# Mutating a minibinder against a Mesorhizobium DUF982 domain-containing protein

Target sequence: MPHRWFNPPVYVKTERPGLRLGVNRVDAAAEELLKWSNRGPKWRLAAEACLSAMDGKMPGNDFRLLFEAAADEEEMLLPD

Starting binder: MSEEKRRKIKAAKEAIRLFEKAYENGASADELVELAFLVSKYAKPMVGESPEVARRYEEALKKAPEKLRQ

Backbone model:
């Protein structure tokens, strides 16, 4: 489903140094959002966008931009 | 069940999960108000469509009454 998938992946930190997680699905991104604790403005926008994408109201690649911003805000974002 | 309804139930459950996790982790009143708004937007319409959503929606409302009435 084009609303539940995005490309390229957003790469985020894991618990293991030197390893990264490539996130390319909205449901996987939701699980990452739930782990993060800062919950700043970008996180809150990504949380609503995640729900909108799951509801089929937002394309996955539009959500990707907001998720990437949230990951950066949480200091979890890694290079593509 | 239609594909549209399946999507809406999934979004409803996720809105509740966001609220539940934030509440468990001691989120501020402002954070909980914003997440409760998302529960109202995405989960409340699906209460009649899913017994699980209905139950979890009611439980979420009980957890937030003090903070939502500020």
């Amino acid at each position: 489903m084009p609303h539940r998938w995005f490309n390229p992946p957003v790469y985020v930190k894991t618990e293991r140094p030197g390893l990264r997680l490539g996130v390319n699905r909205v449901d996987a991104a939701a699980e990452e959002l739930l782990k993060w604790s800062n919950r700043g403005p970008k996180w809150r926008l990504a949380a609503e966008a995640c729900l909108s994408a799951m509801d089929g109201k937002m394309p996955g690649n539009d959500f990707r931009l907001l998720f990437e911003a949230a990951a950066d805000e949480e200091e979890m974002l890694l290079p593509d | 069940m239609s594909e549209e309804k399946r999507r809406k139930i999934k979004a409803a459950k996720e809105a509740i999960r966001l609220f539940e996790k934030a509440y468990e982790n001691g989120a501020s009143a402002d954070e909980l108000v914003e997440l409760a708004f998302l529960v109202s937007k995405y989960a409340k319409p699906m209460v009649g469509e899913s017994p699980e959503v209905a139950r979890r929606y009611e439980e979420a409302l009980k957890k937030a009454p003090e903070k939502l009435r500020q």

All structures and binding outcomes here were predicted by computer, not measured.

## Helix 1 and the target's nonpolar patch

With Glu3 to Tyr, Glu14 to Asp and Lys21 to Pro, the binder was predicted to bind far less tightly than the starting design, which remained the incumbent. Originally, Glu3 paired with target Arg4, Glu14 lay against target Ala30, Leu51 and Met54, and Lys21 touched target Leu34. The mutant could not be placed reliably. Proline may have disrupted helix 1, but no mutation was isolated.

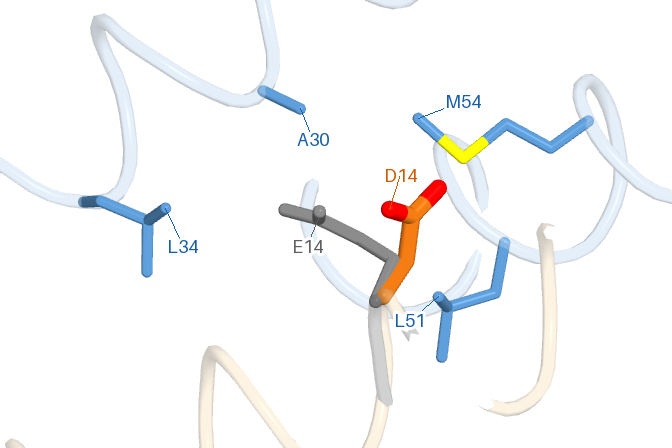
Glu14 to Asp, overlaid on the earlier pose near target Ala30, Leu34, Leu51 and Met54, with the old side chain gray, the new one orange and target residues blue. The close-ups each come from a single predicted structure, whose polar contacts are dashed; the text goes by what most predictions agree on, which may be fewer bonds.

After Glu14 to Leu and Ser50 to Asp, predicted affinity was far higher, and this mutant became the incumbent. Leu14 kept the glutamate's nonpolar neighbors, added target Leu34 and Cys50, and removed a negative charge near target Glu31. Loop position 50 made no lasting contact in either form, so leucine was the likelier contributor.

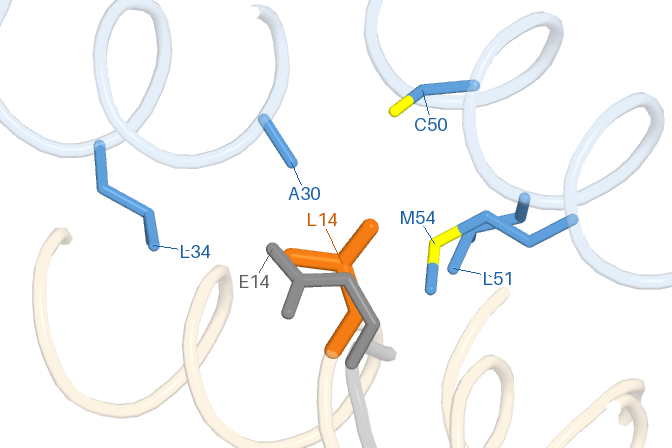
Glu14 to Leu, with target Ala30, Leu34, Cys50, Leu51 and Met54.

The mutant combining Leu14 to Ala, Ala36 to Asn and Pro65 to Lys had far weaker modelled binding than the incumbent. Of leucine's partners, alanine reached only target Met54. Positions 36 and 65 stayed clear of the target, though changing them could have affected the binder's fold.

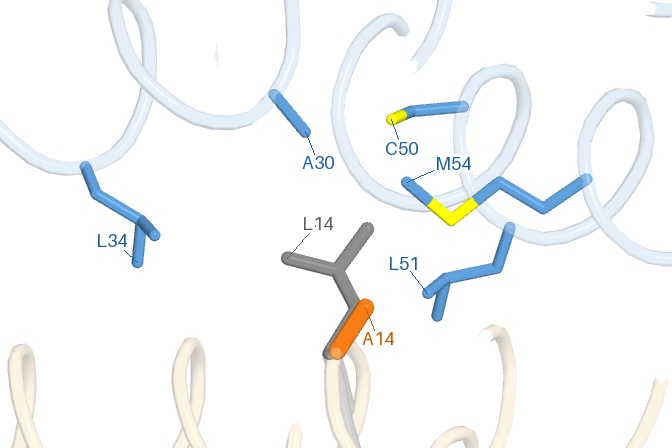
Leu14 to Ala, with target Ala30, Leu34, Cys50, Leu51 and Met54.

## Around the target's arginines

Per the model, Ala27 to Val, Glu31 to Asp and Glu34 to Asp together probably impaired recognition severely. Loop residue Val27 leaned on target Arg39, which alanine had only grazed. On helix 2, both aspartates kept salt bridges to target Arg44, but position 31 lost its bridge to Arg39 and position 34 its close packing with Arg44.

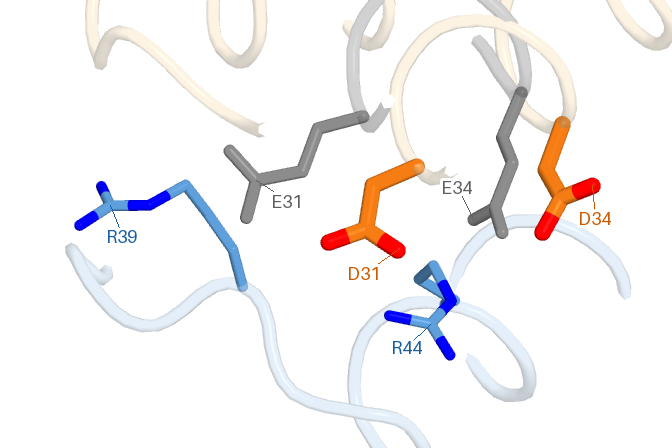
Glu31 to Asp and Glu34 to Asp, with target Arg39 and Arg44.

With Glu31 to Asp alone, the binder appeared to bind less tightly in the model. Glutamate had bridged target Arg39 and Arg44, whereas aspartate held only Arg44. In this background, a side chain one carbon shorter seemed unable to span both.

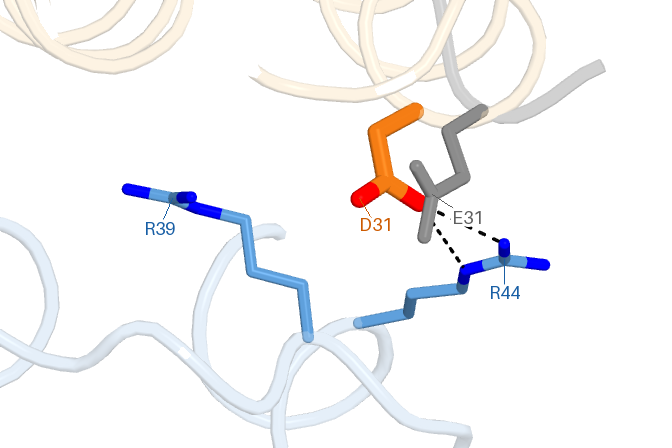
Glu31 to Asp, with target Arg39 and Arg44.

After Arg17 to His and Leu35 to Met, computed affinity was far lower. On helix 1, the shorter, mostly neutral histidine still touched target Leu34 but lost arginine's salt bridge to target Glu31. On helix 2, position 35 traded target Trp43 for Arg44. Either change could have mattered.

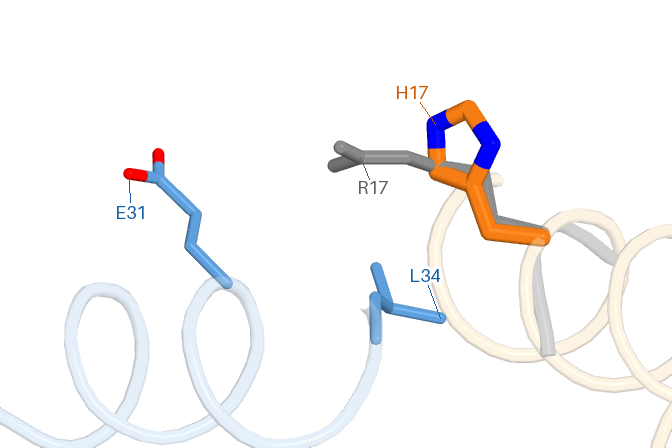
Arg17 to His, with target Glu31 and Leu34.

For the Asn25 to Asp mutant, predicted binding was far stronger, making it the new incumbent. Asparagine, at the end of helix 1, had only brushed target Arg39, while aspartate settled against it and formed a salt bridge. The two are nearly the same size, so charge probably explained the gain, which came even as binder Leu18 lost contact with target Ala47 and Leu51.

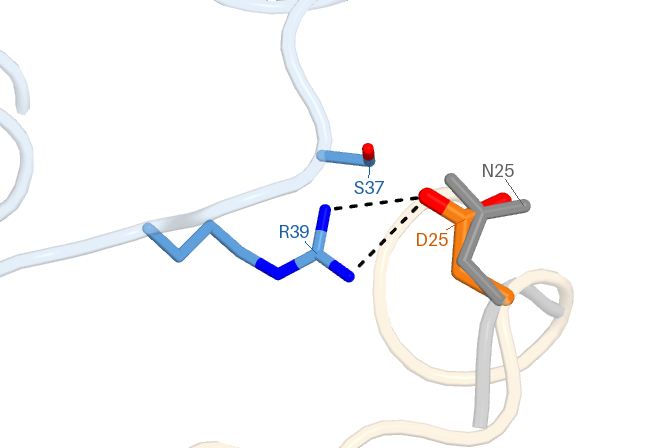
Asn25 to Asp, with target Ser37 and Arg39.

## Along helix 1 and the following loop

Per the model, Arg7 to His, Leu14 to Thr and Leu35 to Val probably left recognition about intact, and the incumbent stayed. Position 7 still touched target Arg4, Thr14 retained only target Leu51 and Met54, and Val35 lost target Trp43. A new salt bridge from binder Lys10 to target Asp27, and hydrogen bonds from binder Lys21 and Asp25 to target Ser37, may have compensated.

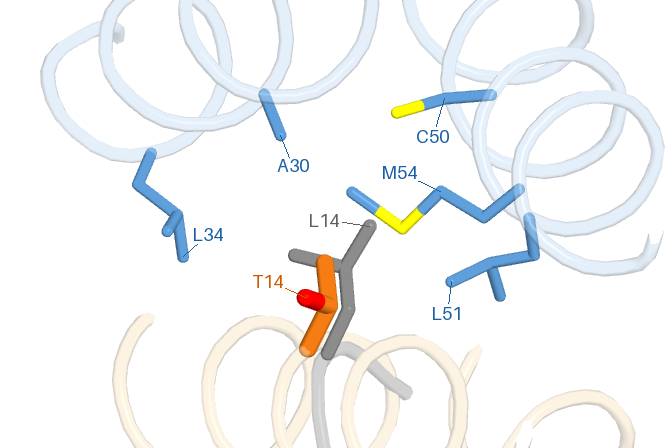
Leu14 to Thr, with target Ala30, Leu34, Cys50, Leu51 and Met54.

With Ala27 to Met, the binder was expected to bind less tightly. Methionine made fuller contact with target Arg39, but binder Ala22 lost its contact there, and binder Glu3 its bridge to target Arg4. The larger side chain may have displaced an existing interaction.

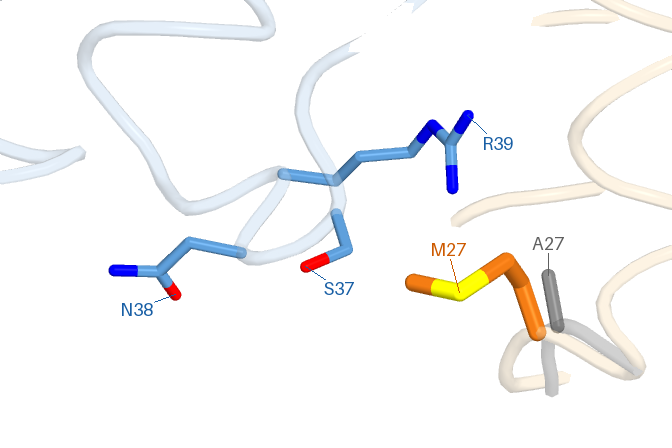
Ala27 to Met, with target Ser37, Asn38 and Arg39.

After Ala15 to Ile, predicted affinity was far lower. Both residues touched target Leu51, so the extra bulk gained no partner. The Glu3 bridge disappeared again, but the contacts hardly explained so large a drop. A branched side chain may have crowded the spot.

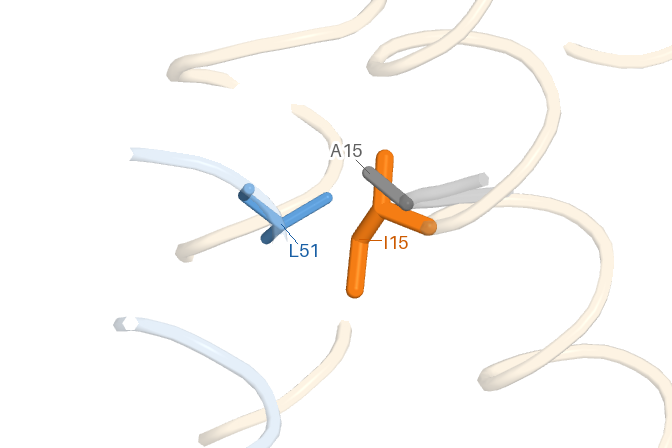
Ala15 to Ile, with target Leu51.

The mutant carrying Leu18 to Asp and Glu31 to Asp showed weaker computed binding than the incumbent, in a different pose. Leu18 had nestled against target Leu34 and Trp43, and Glu31 had by now only skimmed target Asn38 and Arg39. Neither aspartate held a lasting contact. Burying a charge at position 18 would be costly, which may have driven the shift.

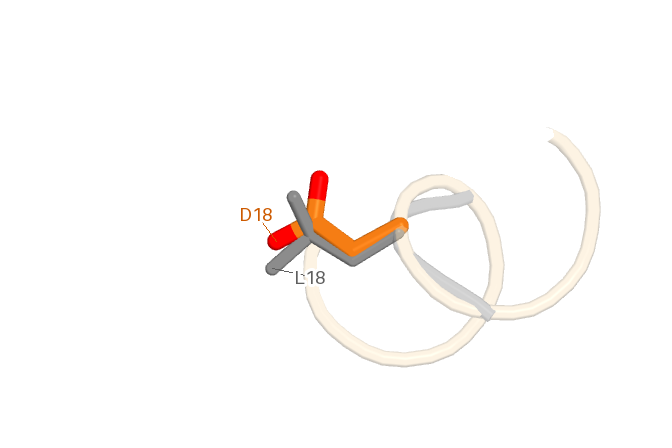
Leu18 to Asp, with the old binder overlaid on the new pose and no target residue near enough to draw.

Per the model, Leu14 to Lys probably left recognition intact, and the incumbent was kept. Lysine lost target Leu34 and Cys50, but its hydrocarbon stem still met Ala30, Leu51 and Met54. Its charged tip paired with target Glu31, while binder Arg17 lost that bridge. The site thus seemed to accept a positive charge on a long side chain.

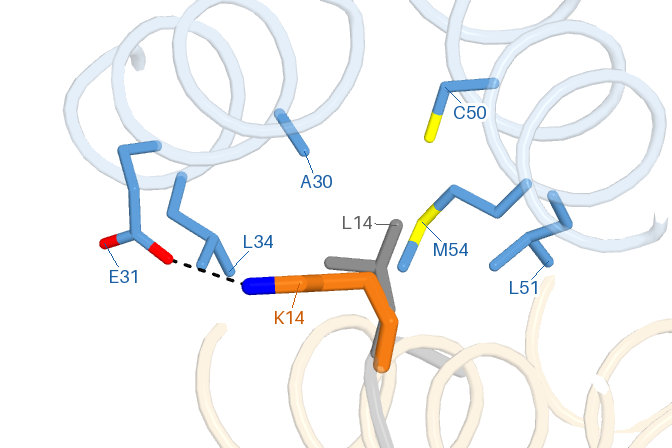
Leu14 to Lys, with target Ala30, Glu31, Leu34, Cys50, Leu51 and Met54.

With Ala11 to Tyr, the binder was predicted to bind far less tightly. Alanine had sat lightly beside target Leu51, Met54 and Asp55. Tyrosine pressed against the latter two, while binder Leu14 lost target Cys50 and Glu3 lost its bridge. The ring may have wedged the surfaces apart.

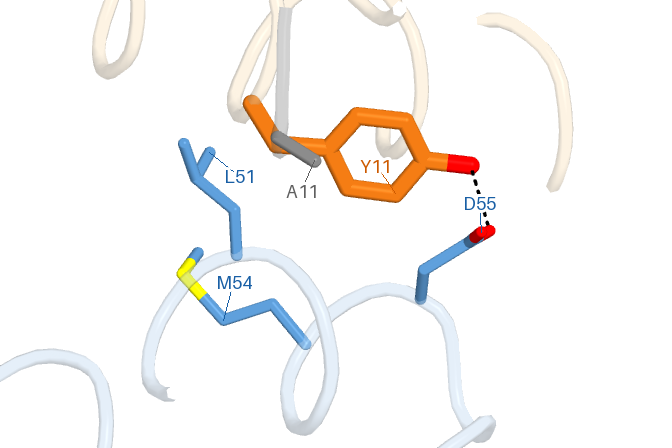
Ala11 to Tyr, with target Leu51, Met54 and Asp55.

## Where both helices meet the target

After Glu31 to Asp, Glu34 to Phe and Tyr42 to Phe, modelled affinity was higher, and this mutant became the incumbent. Asp31 now lay against target Arg39 and bridged to Arg44. Phe34 replaced a salt bridge to Arg44 with packing, plausibly because aromatic rings interact well with arginine. Phe42 kept target Leu51 and exchanged Asp55 for Ser52. Binder Asp30 also gained a backbone hydrogen bond to Arg44. Credit could not be divided, though Asp31 had been unfavorable alone in an earlier background.

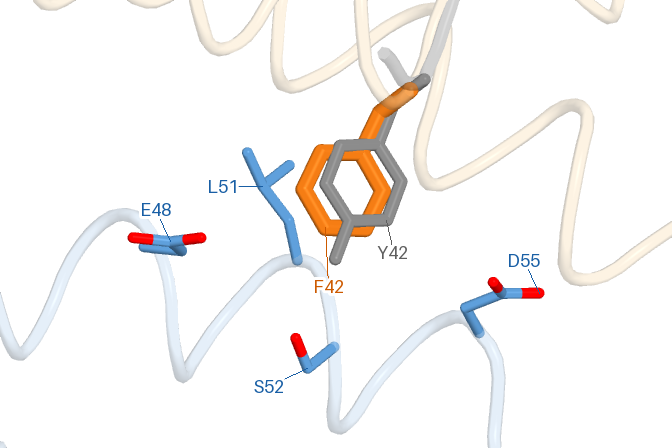
Tyr42 to Phe, with target Glu48, Leu51, Ser52 and Asp55.

The mutant with Leu18 to Ile, Asp25 to Glu and Phe34 to Arg had far weaker predicted binding than the incumbent. Ile18 kept target Leu34 and Trp43, and Glu25 kept the bridge to target Arg39 but no longer nestled against it. Arg34 set a positive charge beside target Arg44, and Asp30's hydrogen bond vanished. Repulsion was a plausible cause, but was not isolated.

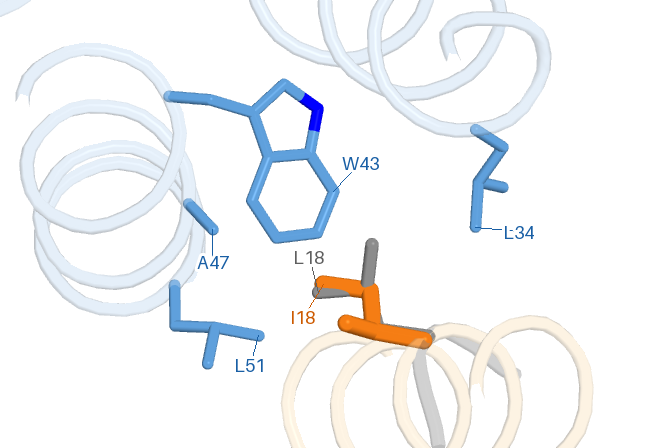
Leu18 to Ile, with target Leu34, Trp43, Ala47 and Leu51.

Per the model, Asp25 to Asn probably impaired recognition. Reverting to the neutral amide removed the salt bridge and left only a glancing touch on target Arg39. Binder Asp31 picked up a bridge to that arginine, apparently without making up the loss.

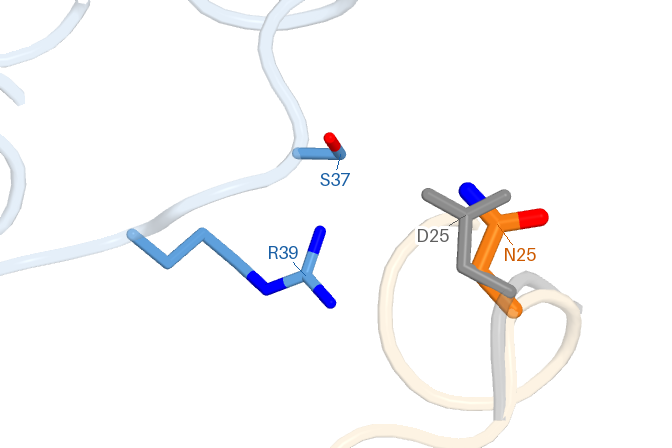
Asp25 to Asn, with target Ser37 and Arg39.

With Leu18 to Ile and Ala27 to Gln, the binder appeared to bind less tightly in the model. Ile18 retained leucine's partners, though binder Leu14 lost target Leu34. Gln27 moved against target Arg39 while binder Ala22 and Asp31 lost contact with it, echoing Met27. Either mutation could have been responsible.

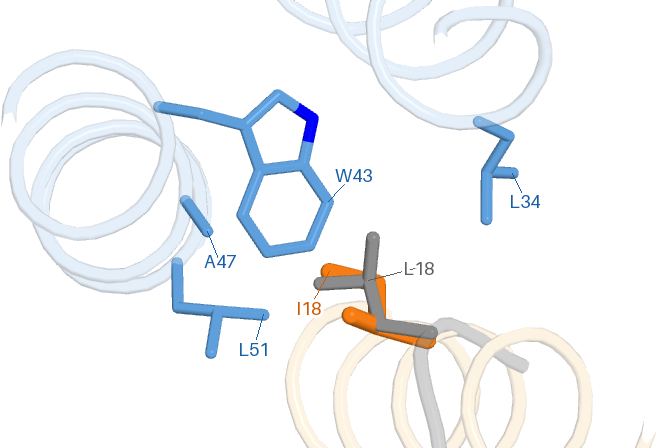
Leu18 to Ile, with target Leu34, Trp43, Ala47 and Leu51.

## What this target wants

The best design carried Glu14 to Leu, Asn25 to Asp, Glu31 to Asp, Glu34 to Phe, Tyr42 to Phe and Ser50 to Asp. It had a confidently modelled interface and far stronger predicted binding than the start.

Final binder: MSEEKRRKIKAAKLAIRLFEKAYEDGASADDLVFLAFLVSKFAKPMVGEDPEVARRYEEALKKAPEKLRQ

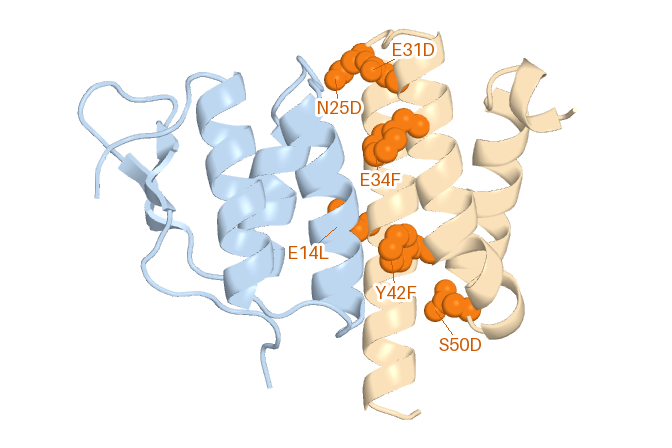
The final complex, with the target pale blue, the binder pale orange and side chains differing from the start as orange spheres.

The predictions favored nonpolar coverage of target Leu34, Trp43, Leu51 and Met54, supplied by binder Leu14, Leu18, Leu35, Leu38 and Phe42. Position 14 also tolerated lysine and, alongside other mutations, threonine. Small alanines were preferred at binder positions 11, 15 and 27.

Around this patch, the predictions favored complementary charge, most clearly binder Asp25 against target Arg39. Binder Asp31 and Phe34 engaged target Arg44, though they were supported only as a set with Phe42. Salt bridges also joined binder Lys8, Arg17 and Lys41 to target Asp55, Glu31 and Glu48, respectively.

The predictions argued against added bulk at binder positions 11, 15 and 27, and against neutralizing position 25. Less certainly, since they came with other mutations, they disfavored alanine at 14, aspartate at 18, proline within helix 1 and a positive charge facing target Arg44.